# A minibinder against a LysR-type helix-turn-helix domain

The target was the helix-turn-helix domain of a LysR-type protein from Pseudomonadota, a member of a family of bacterial transcriptional regulators. The site lay mainly along its long C-terminal helix and included its N-terminal segment and a nearby leucine-rich patch. All structures and outcomes described here were predicted by a model, and none was measured.

Target sequence: MRRTFNELYAFTVVARHRSFTSAAAHLGMSQSALSQTVKNLEENLGVRLLTRSTRSVSPTEAGERLLSRLGPQFDEMEDALEALNSDR

Starting binder, 87 residues in three helices: SSEEDEAEREELRREARRLVRELLRKLKRHFDPEFVERVERAIREGLASAGDDIDRLERARALLRRLLDVVDRLEAIFDEDEDEDED

This is the structural model for those sequences.
């Protein structure tokens, strides 16, 4: 699916911050746009990735598995992009 | 050894062009245009900065390989759903 990887990145930030408010600030997004982005990802994948209670946000078991696979990948991508720009 | 250096530069540039083509093609499928433009700009400037310096060309090629490998691994995560039955 197009743009699924942007949605995956947004998910990793929410899961690491355990807060839509904090993740939205980090990403420079509105909280409502971020919430919709994660909902769209879950719909596309057919699985719930976050447990959403009135008090907390945390990864489901599927969410934790996905985060453990995705987090290092996005970290490496950011590192490589930074390295490409470091000689300016 | 001058012929060896020139051959190495040509090989590095050829591989870099191949990696760029494949990487941008994959990025356009999966990421917003803003992200793709940022990566394309970084690649263009990194390759220009490398010029004819073999060490810099090697580093740029290695970074392009790393980026492509990341995208391939991300694609593989979703390609795990390829266990669909084909009739």
């Amino acid at each position: 699916m197009r743009r699924t990887f942007n949605e995956l990145y947004a998910f990793t930030v929410v899961a690491r911050h355990r807060s839509f408010t904090s993740a939205a600030a980090h990403l420079g997004m509105s909280q409502s746009a971020l919430s919709q982005t994660v909902k769209n990802l879950e719909e596309n994948l057919g699985v719930r990735l976050l447990t959403r209670s009135t008090r907390s946000v945390s990864p489901t078991e599927a969410g934790e598995r996905l985060l453990s696979r995705l987090g290092p990948q996005f970290d490496e991508m950011e590192d490589a992009l930074e390295a490409l720009n470091s000689d300016r | 050894s001058s012929e060896e250096d020139e051959a190495e530069r040509e090989e590095l540039r050829r591989e870099a062009r191949r990696l760029v083509r494949e990487l941008l093609r994959k990025l356009k499928r999966h990421f917003d245009p803003e992200f793709v433009e940022r990566v394309e700009r970084a690649i263009r400037e990194g390759l220009a900065s490398a010029g004819d310096d073999i060490d810099r060309l090697e580093r740029a090629r290695a970074l392009l390989r790393r980026l492509l490998d990341v995208v391939d691994r991300l694609e593989a995560i979703f390609d795990e759903d390829e266990d669909e039955d084909e009739d």

In the starting model, binder helix 3 lay along the target's C-terminal helix, while the end of helix 1 and the following loop met target Phe5 and Asn6. Each design applied one or more swaps to the incumbent, the best binder found up to that point.

## Helix 2 and the target's C-terminus

The first design, Gly46Ala, had stronger predicted binding than the start and became the incumbent. Both glycine and alanine only grazed target Leu84. Nearby, binder Ser49 and Arg56 gained hydrogen bonds to the backbone of target Asp87, and Ser49 also met target Arg88, although binder Phe78 lost touch with target Leu45. Alanine suits a helix better than glycine, so it may have steadied helix 2 against the target's tail.

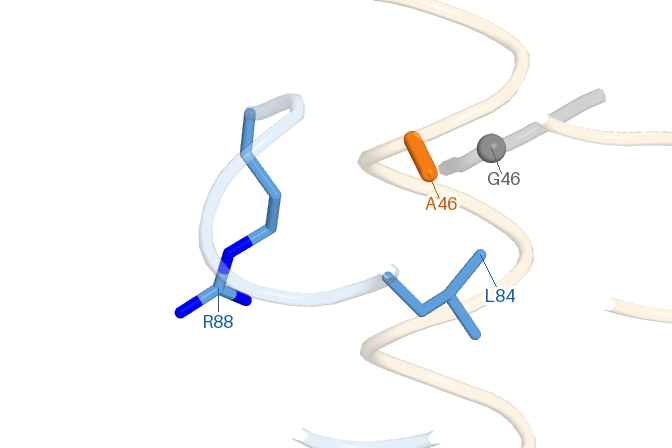
Gly46Ala is shown with target Leu84 and Arg88, with the old side chain in gray, the new one in orange and target residues in blue. Here and below, any dashes link polar atoms that lie close in one sampled model; the discussion ignores those that don't recur across predictions.

## Around target Phe5

His30Gly+Leu47Val was disfavored by the calculation. Binder His30 had both rested against target Phe5 and formed a backbone-to-backbone hydrogen bond with it, and glycine kept only the bond. Binder Phe78 also left Phe5. Position 47 had no stable target contact with either side chain. Uncovering the aromatic ring was a plausible cost, but the swaps were not tested separately.

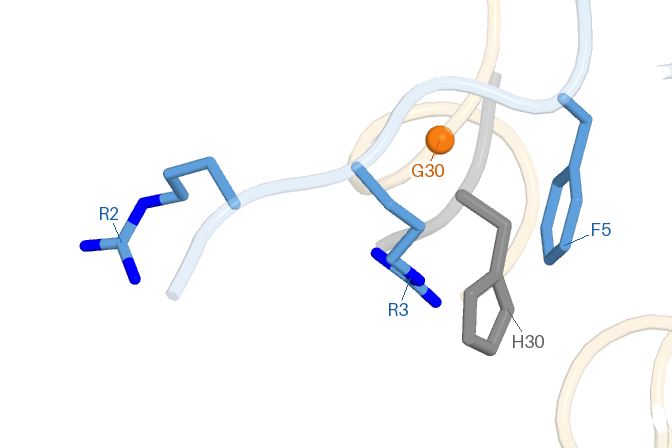
His30Gly is shown with target Arg2, Arg3 and Phe5.

Glu75Gly weakened predicted binding. The glutamate had lain against target Phe5, which glycine scarcely reached, and binder Phe35 lost contact with target Leu81. Even a charged side chain can cover a ring with its methylene groups, and glycine probably gave up that cover while loosening helix 3.

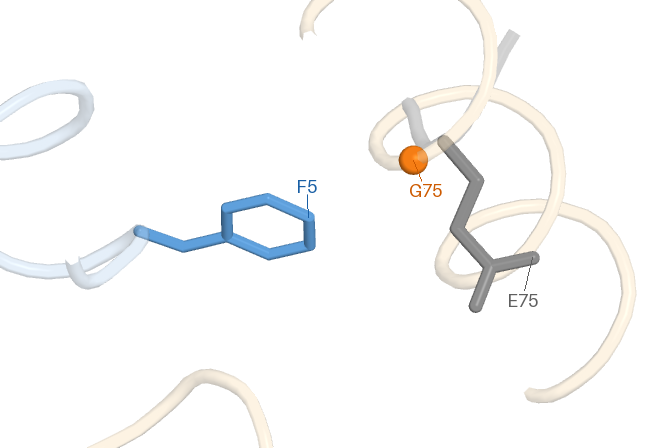
Glu75Gly is shown with target Phe5.

The calculation also disfavored the combination His30Gly+Glu75Gly. Binder Gly30 made backbone hydrogen bonds to target Phe5 and Asn6, but Phe5 lost its packing against binder positions 30, 75 and 78. The extra backbone bonding apparently did not compensate, though Glu75Gly alone had already been unfavorable.

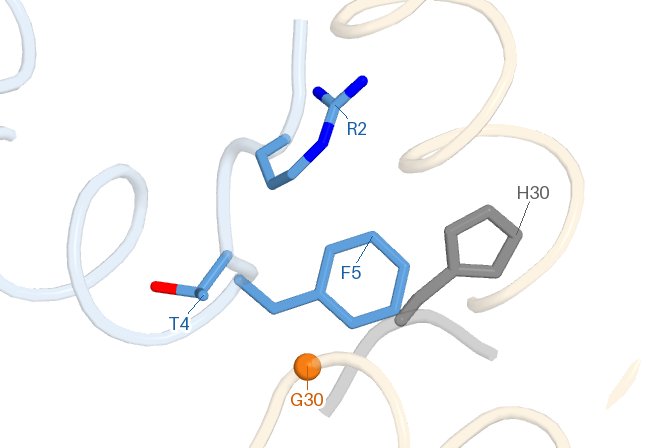
His30Gly is shown with target Arg2, Thr4 and Phe5.

With Val71Lys, predicted binding was far weaker. The valine had only brushed target Phe5 and Met77, and the lysine found no lasting partner. Around it, binder His30 lost its backbone bond to Phe5, binder Phe31 left Met77, and binder Phe35 left target Leu81. A long, charged side chain seems to have disturbed the nonpolar cluster that positioned these residues.

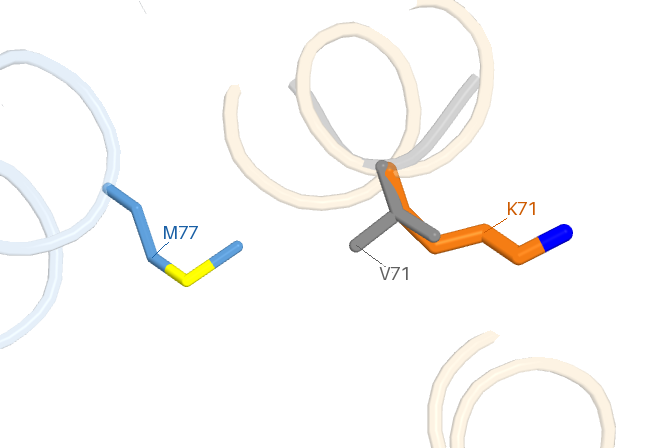
Val71Lys is shown with target Met77.

## The ends of helix 3

Arg59Glu left predicted binding essentially unchanged and was not retained. It removed a salt bridge to target Asp87, and binder Ser49 and Arg56 lost their hydrogen bonds to that residue's backbone. These polar links probably contributed little, as is common where water competes for a flexible tail. This also cast doubt on them as the source of the gain from Gly46Ala.

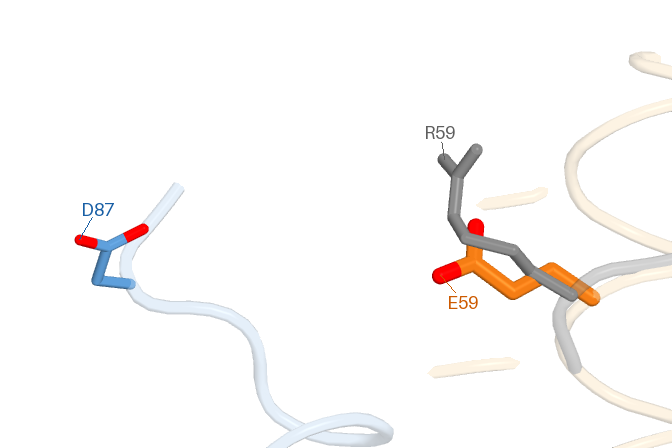
Arg59Glu is shown with target Asp87.

Asp81Leu was favored by the calculation and joined Gly46Ala in the incumbent. The aspartate had formed a salt bridge with target Arg69, whereas the leucine settled against target Leu45 and Leu66. Burying nonpolar surface in this patch appeared to be worth more than the ion pair it replaced.

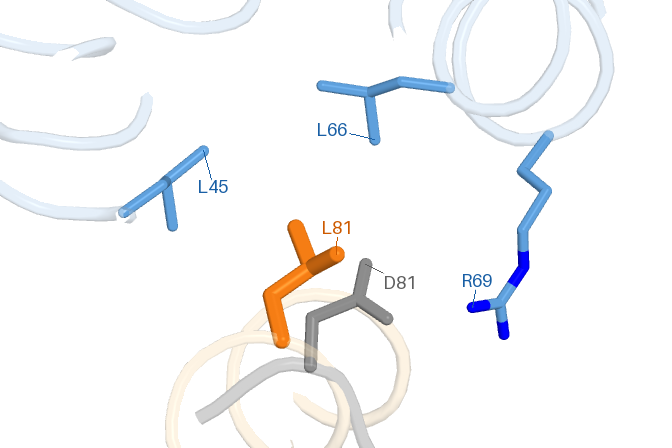
Asp81Leu is shown with target Leu45, Leu66 and Arg69.

Arg41Gln+Glu82Leu strengthened predicted binding, and both swaps were carried forward. Position 41 made no persistent target contact before or after. At position 82, a glutamate without a partner gave way to a leucine that lightly touched target Asn44 and Leu45. This may have extended the nonpolar patch, but the contact was marginal and neither swap could be credited alone.

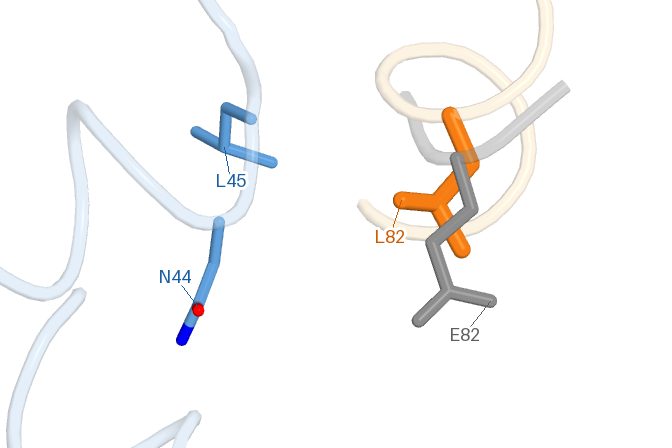
Glu82Leu is shown with target Asn44 and Leu45.

## The first loop, its neighbors and the middle of helix 3

Predicted binding was weaker for His30Gly+Arg66Lys. Binder positions 30 and 78 again stopped packing against target Phe5. The lysine still lay against target Glu76 and Ala80 but lacked the arginine's salt bridge to Glu76. New contacts from binder Asp32 and Pro33 to target Arg3 evidently did not offset the losses, and either swap could have been responsible.

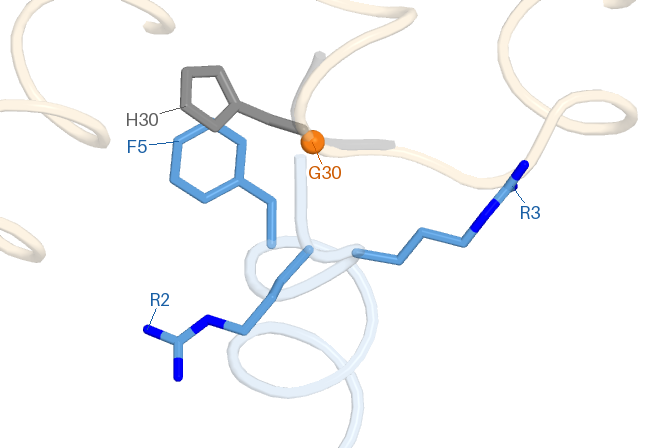
His30Gly is shown with target Arg2, Arg3 and Phe5.

The calculation was indifferent to Lys28Arg, and the incumbent stood. The lysine had skimmed target Arg3, and the arginine skimmed target Arg2 instead. Exchanging one positive side chain for another at the rim presumably altered little.

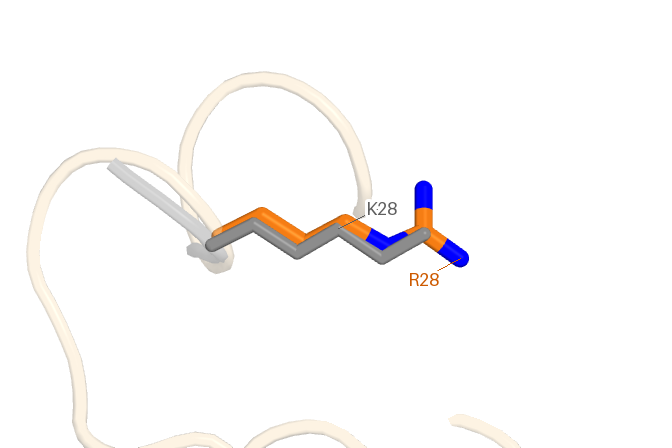
Lys28Arg is shown with no target residue close enough to be drawn.

Leu74Met was disfavored by the calculation. Methionine kept the leucine's contacts with target Phe5, Gln73 and Phe74 and also reached target Leu70 and Met77. Elsewhere, binder Phe78 gained target Leu8, while binder Asp85 lost target Leu45. The contacts did not readily explain the result, although ordering a more flexible side chain may have carried a cost.

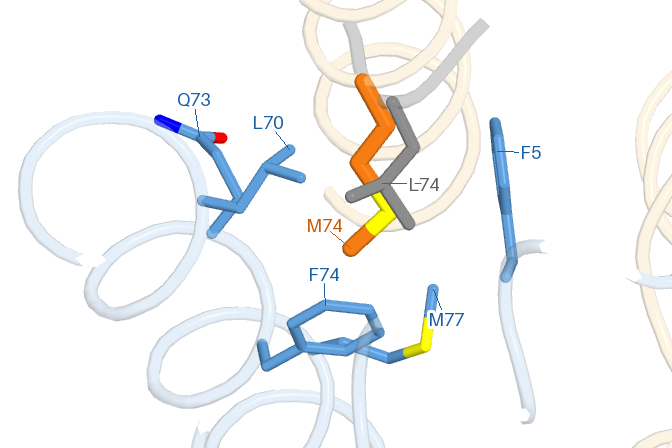
Leu74Met is shown with target Phe5, Leu70, Gln73, Phe74 and Met77.

Asp32Asn+Leu67Thr also gave weaker predicted binding. Binder Asp32 had formed a salt bridge with target Arg2 and hydrogen bonds to the target Arg3 backbone and to Asn6. The neutral asparagine retained only a backbone bond and packing with Asn6. Binder Leu67 had sat firmly against target Met77, Ala80 and Leu81, which the smaller, polar threonine hardly reached. Both losses were plausible causes, and this design could not separate them.

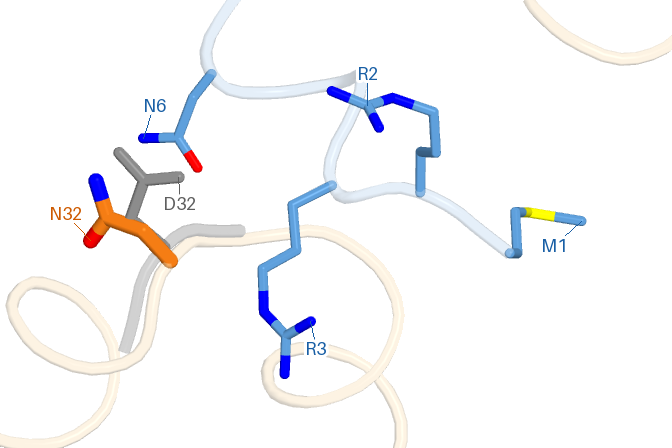
Asp32Asn is shown with target Met1, Arg2, Arg3 and Asn6.

The calculation disfavored Ile77Met. The isoleucine had contacted target Arg69 and Leu70, whereas methionine met Arg69 and Gln73, and binder Asp85 lost target Leu45. Trading the nonpolar Leu70 for a polar neighbor may have left this part of the surface less well filled.

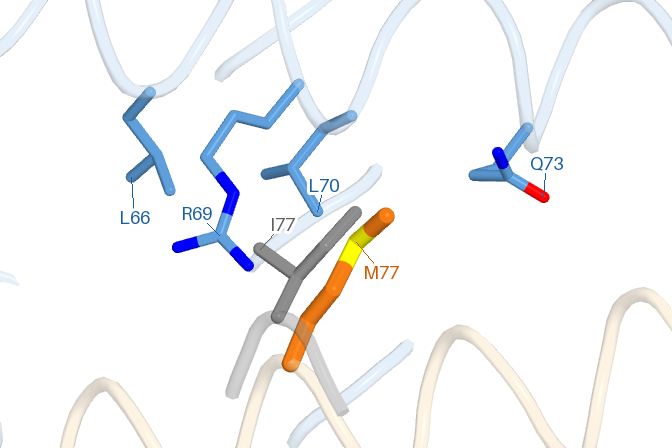
Ile77Met is shown with target Leu66, Arg69, Leu70 and Gln73.

Leu67Ala made predicted binding much weaker. Alanine kept target Met77 but no longer reached Ala80 or Leu81, and binder Phe31 and Phe35 both lost Met77. Together with the threonine variant, this suggested that a large nonpolar side chain at position 67 both filled the center of the interface and supported its aromatic neighbors.

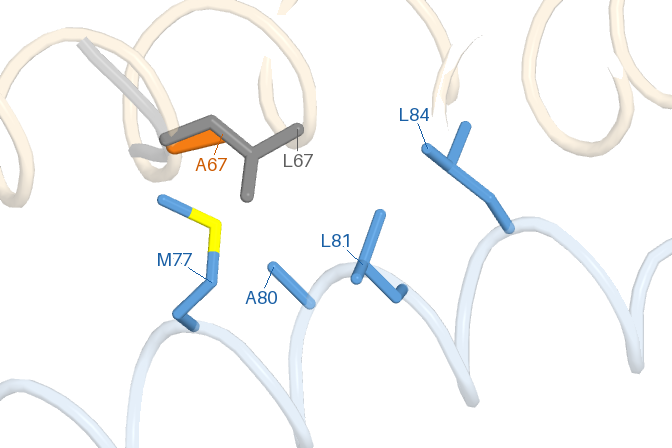
Leu67Ala is shown with target Met77, Ala80, Leu81 and Leu84.

## The outer edge of helix 2

Ala42Asn made no appreciable difference to predicted binding and was not kept. Both side chains only brushed target Leu84 and Asn85, so there was probably room for a polar group but little for it to gain.

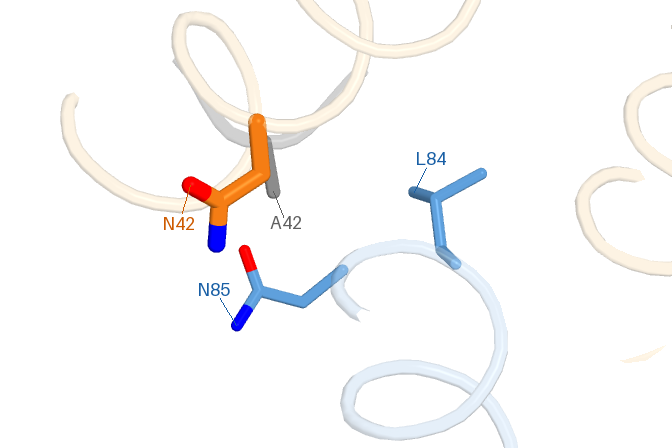
Ala42Asn is shown with target Leu84 and Asn85.

Ser49Tyr was neither favored nor disfavored, leaving the incumbent in place. The serine's hydrogen bond to target Asp87 was replaced by tyrosine packing against Asp87 and Arg88. As with Arg59Glu, the details of contact with this tail seemed to matter little.

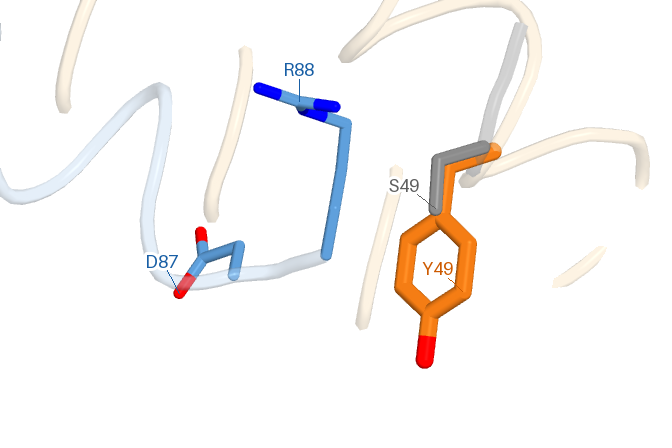
Ser49Tyr is shown with target Asp87 and Arg88.

## What the target wants from a binder

The best design overall carried Arg41Gln+Gly46Ala+Asp81Leu+Glu82Leu. Its predicted binding was far stronger than that of the start, and its interface was modelled with confidence.

Final sequence: SSEEDEAEREELRREARRLVRELLRKLKRHFDPEFVERVEQAIREALASAGDDIDRLERARALLRRLLDVVDRLEAIFDELLDEDED

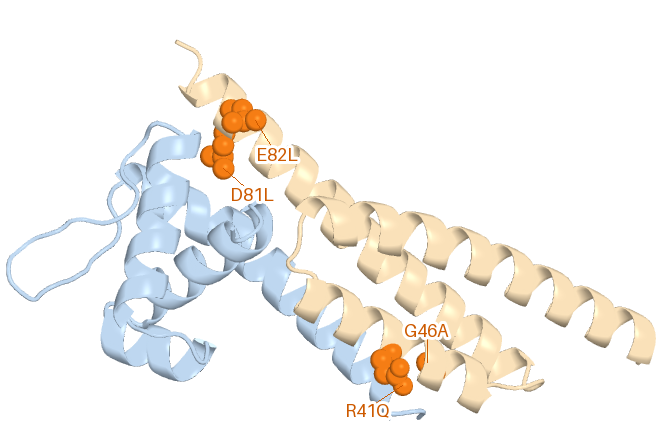
The whole final complex is shown with the target in pale blue, the binder in pale orange and the side chains that differ from the start as orange spheres.

The predictions favored a continuous nonpolar face along the target's C-terminal helix. At its center, binder Leu67 covered target Met77, Ala80 and Leu81, flanked by binder Phe31, Phe35, Leu63 and Val70, whose roles were inferred from contacts alone. Valine was preferred to lysine at position 71, and branched side chains to methionine at 74 and 77. Leucine at 81 extended the face onto target Leu45 and Leu66, possibly helped by leucine at 82, and alanine was preferred to glycine at 46, beside target Leu84.

At the target's N-terminus, the calculation favored keeping Phe5 enclosed, with binder Glu75 against it and probably His30 and Phe78 as well. Binder Asp32 and Arg66 supplied charged partners for target Arg2 and Glu76, but were changed only alongside other swaps. Positions 28, 42, 49 and 59 tolerated the substitutions tried. The changes to avoid, according to these predictions, were shrinking Leu67, placing lysine at position 71 and replacing the side chains around target Phe5 with glycine.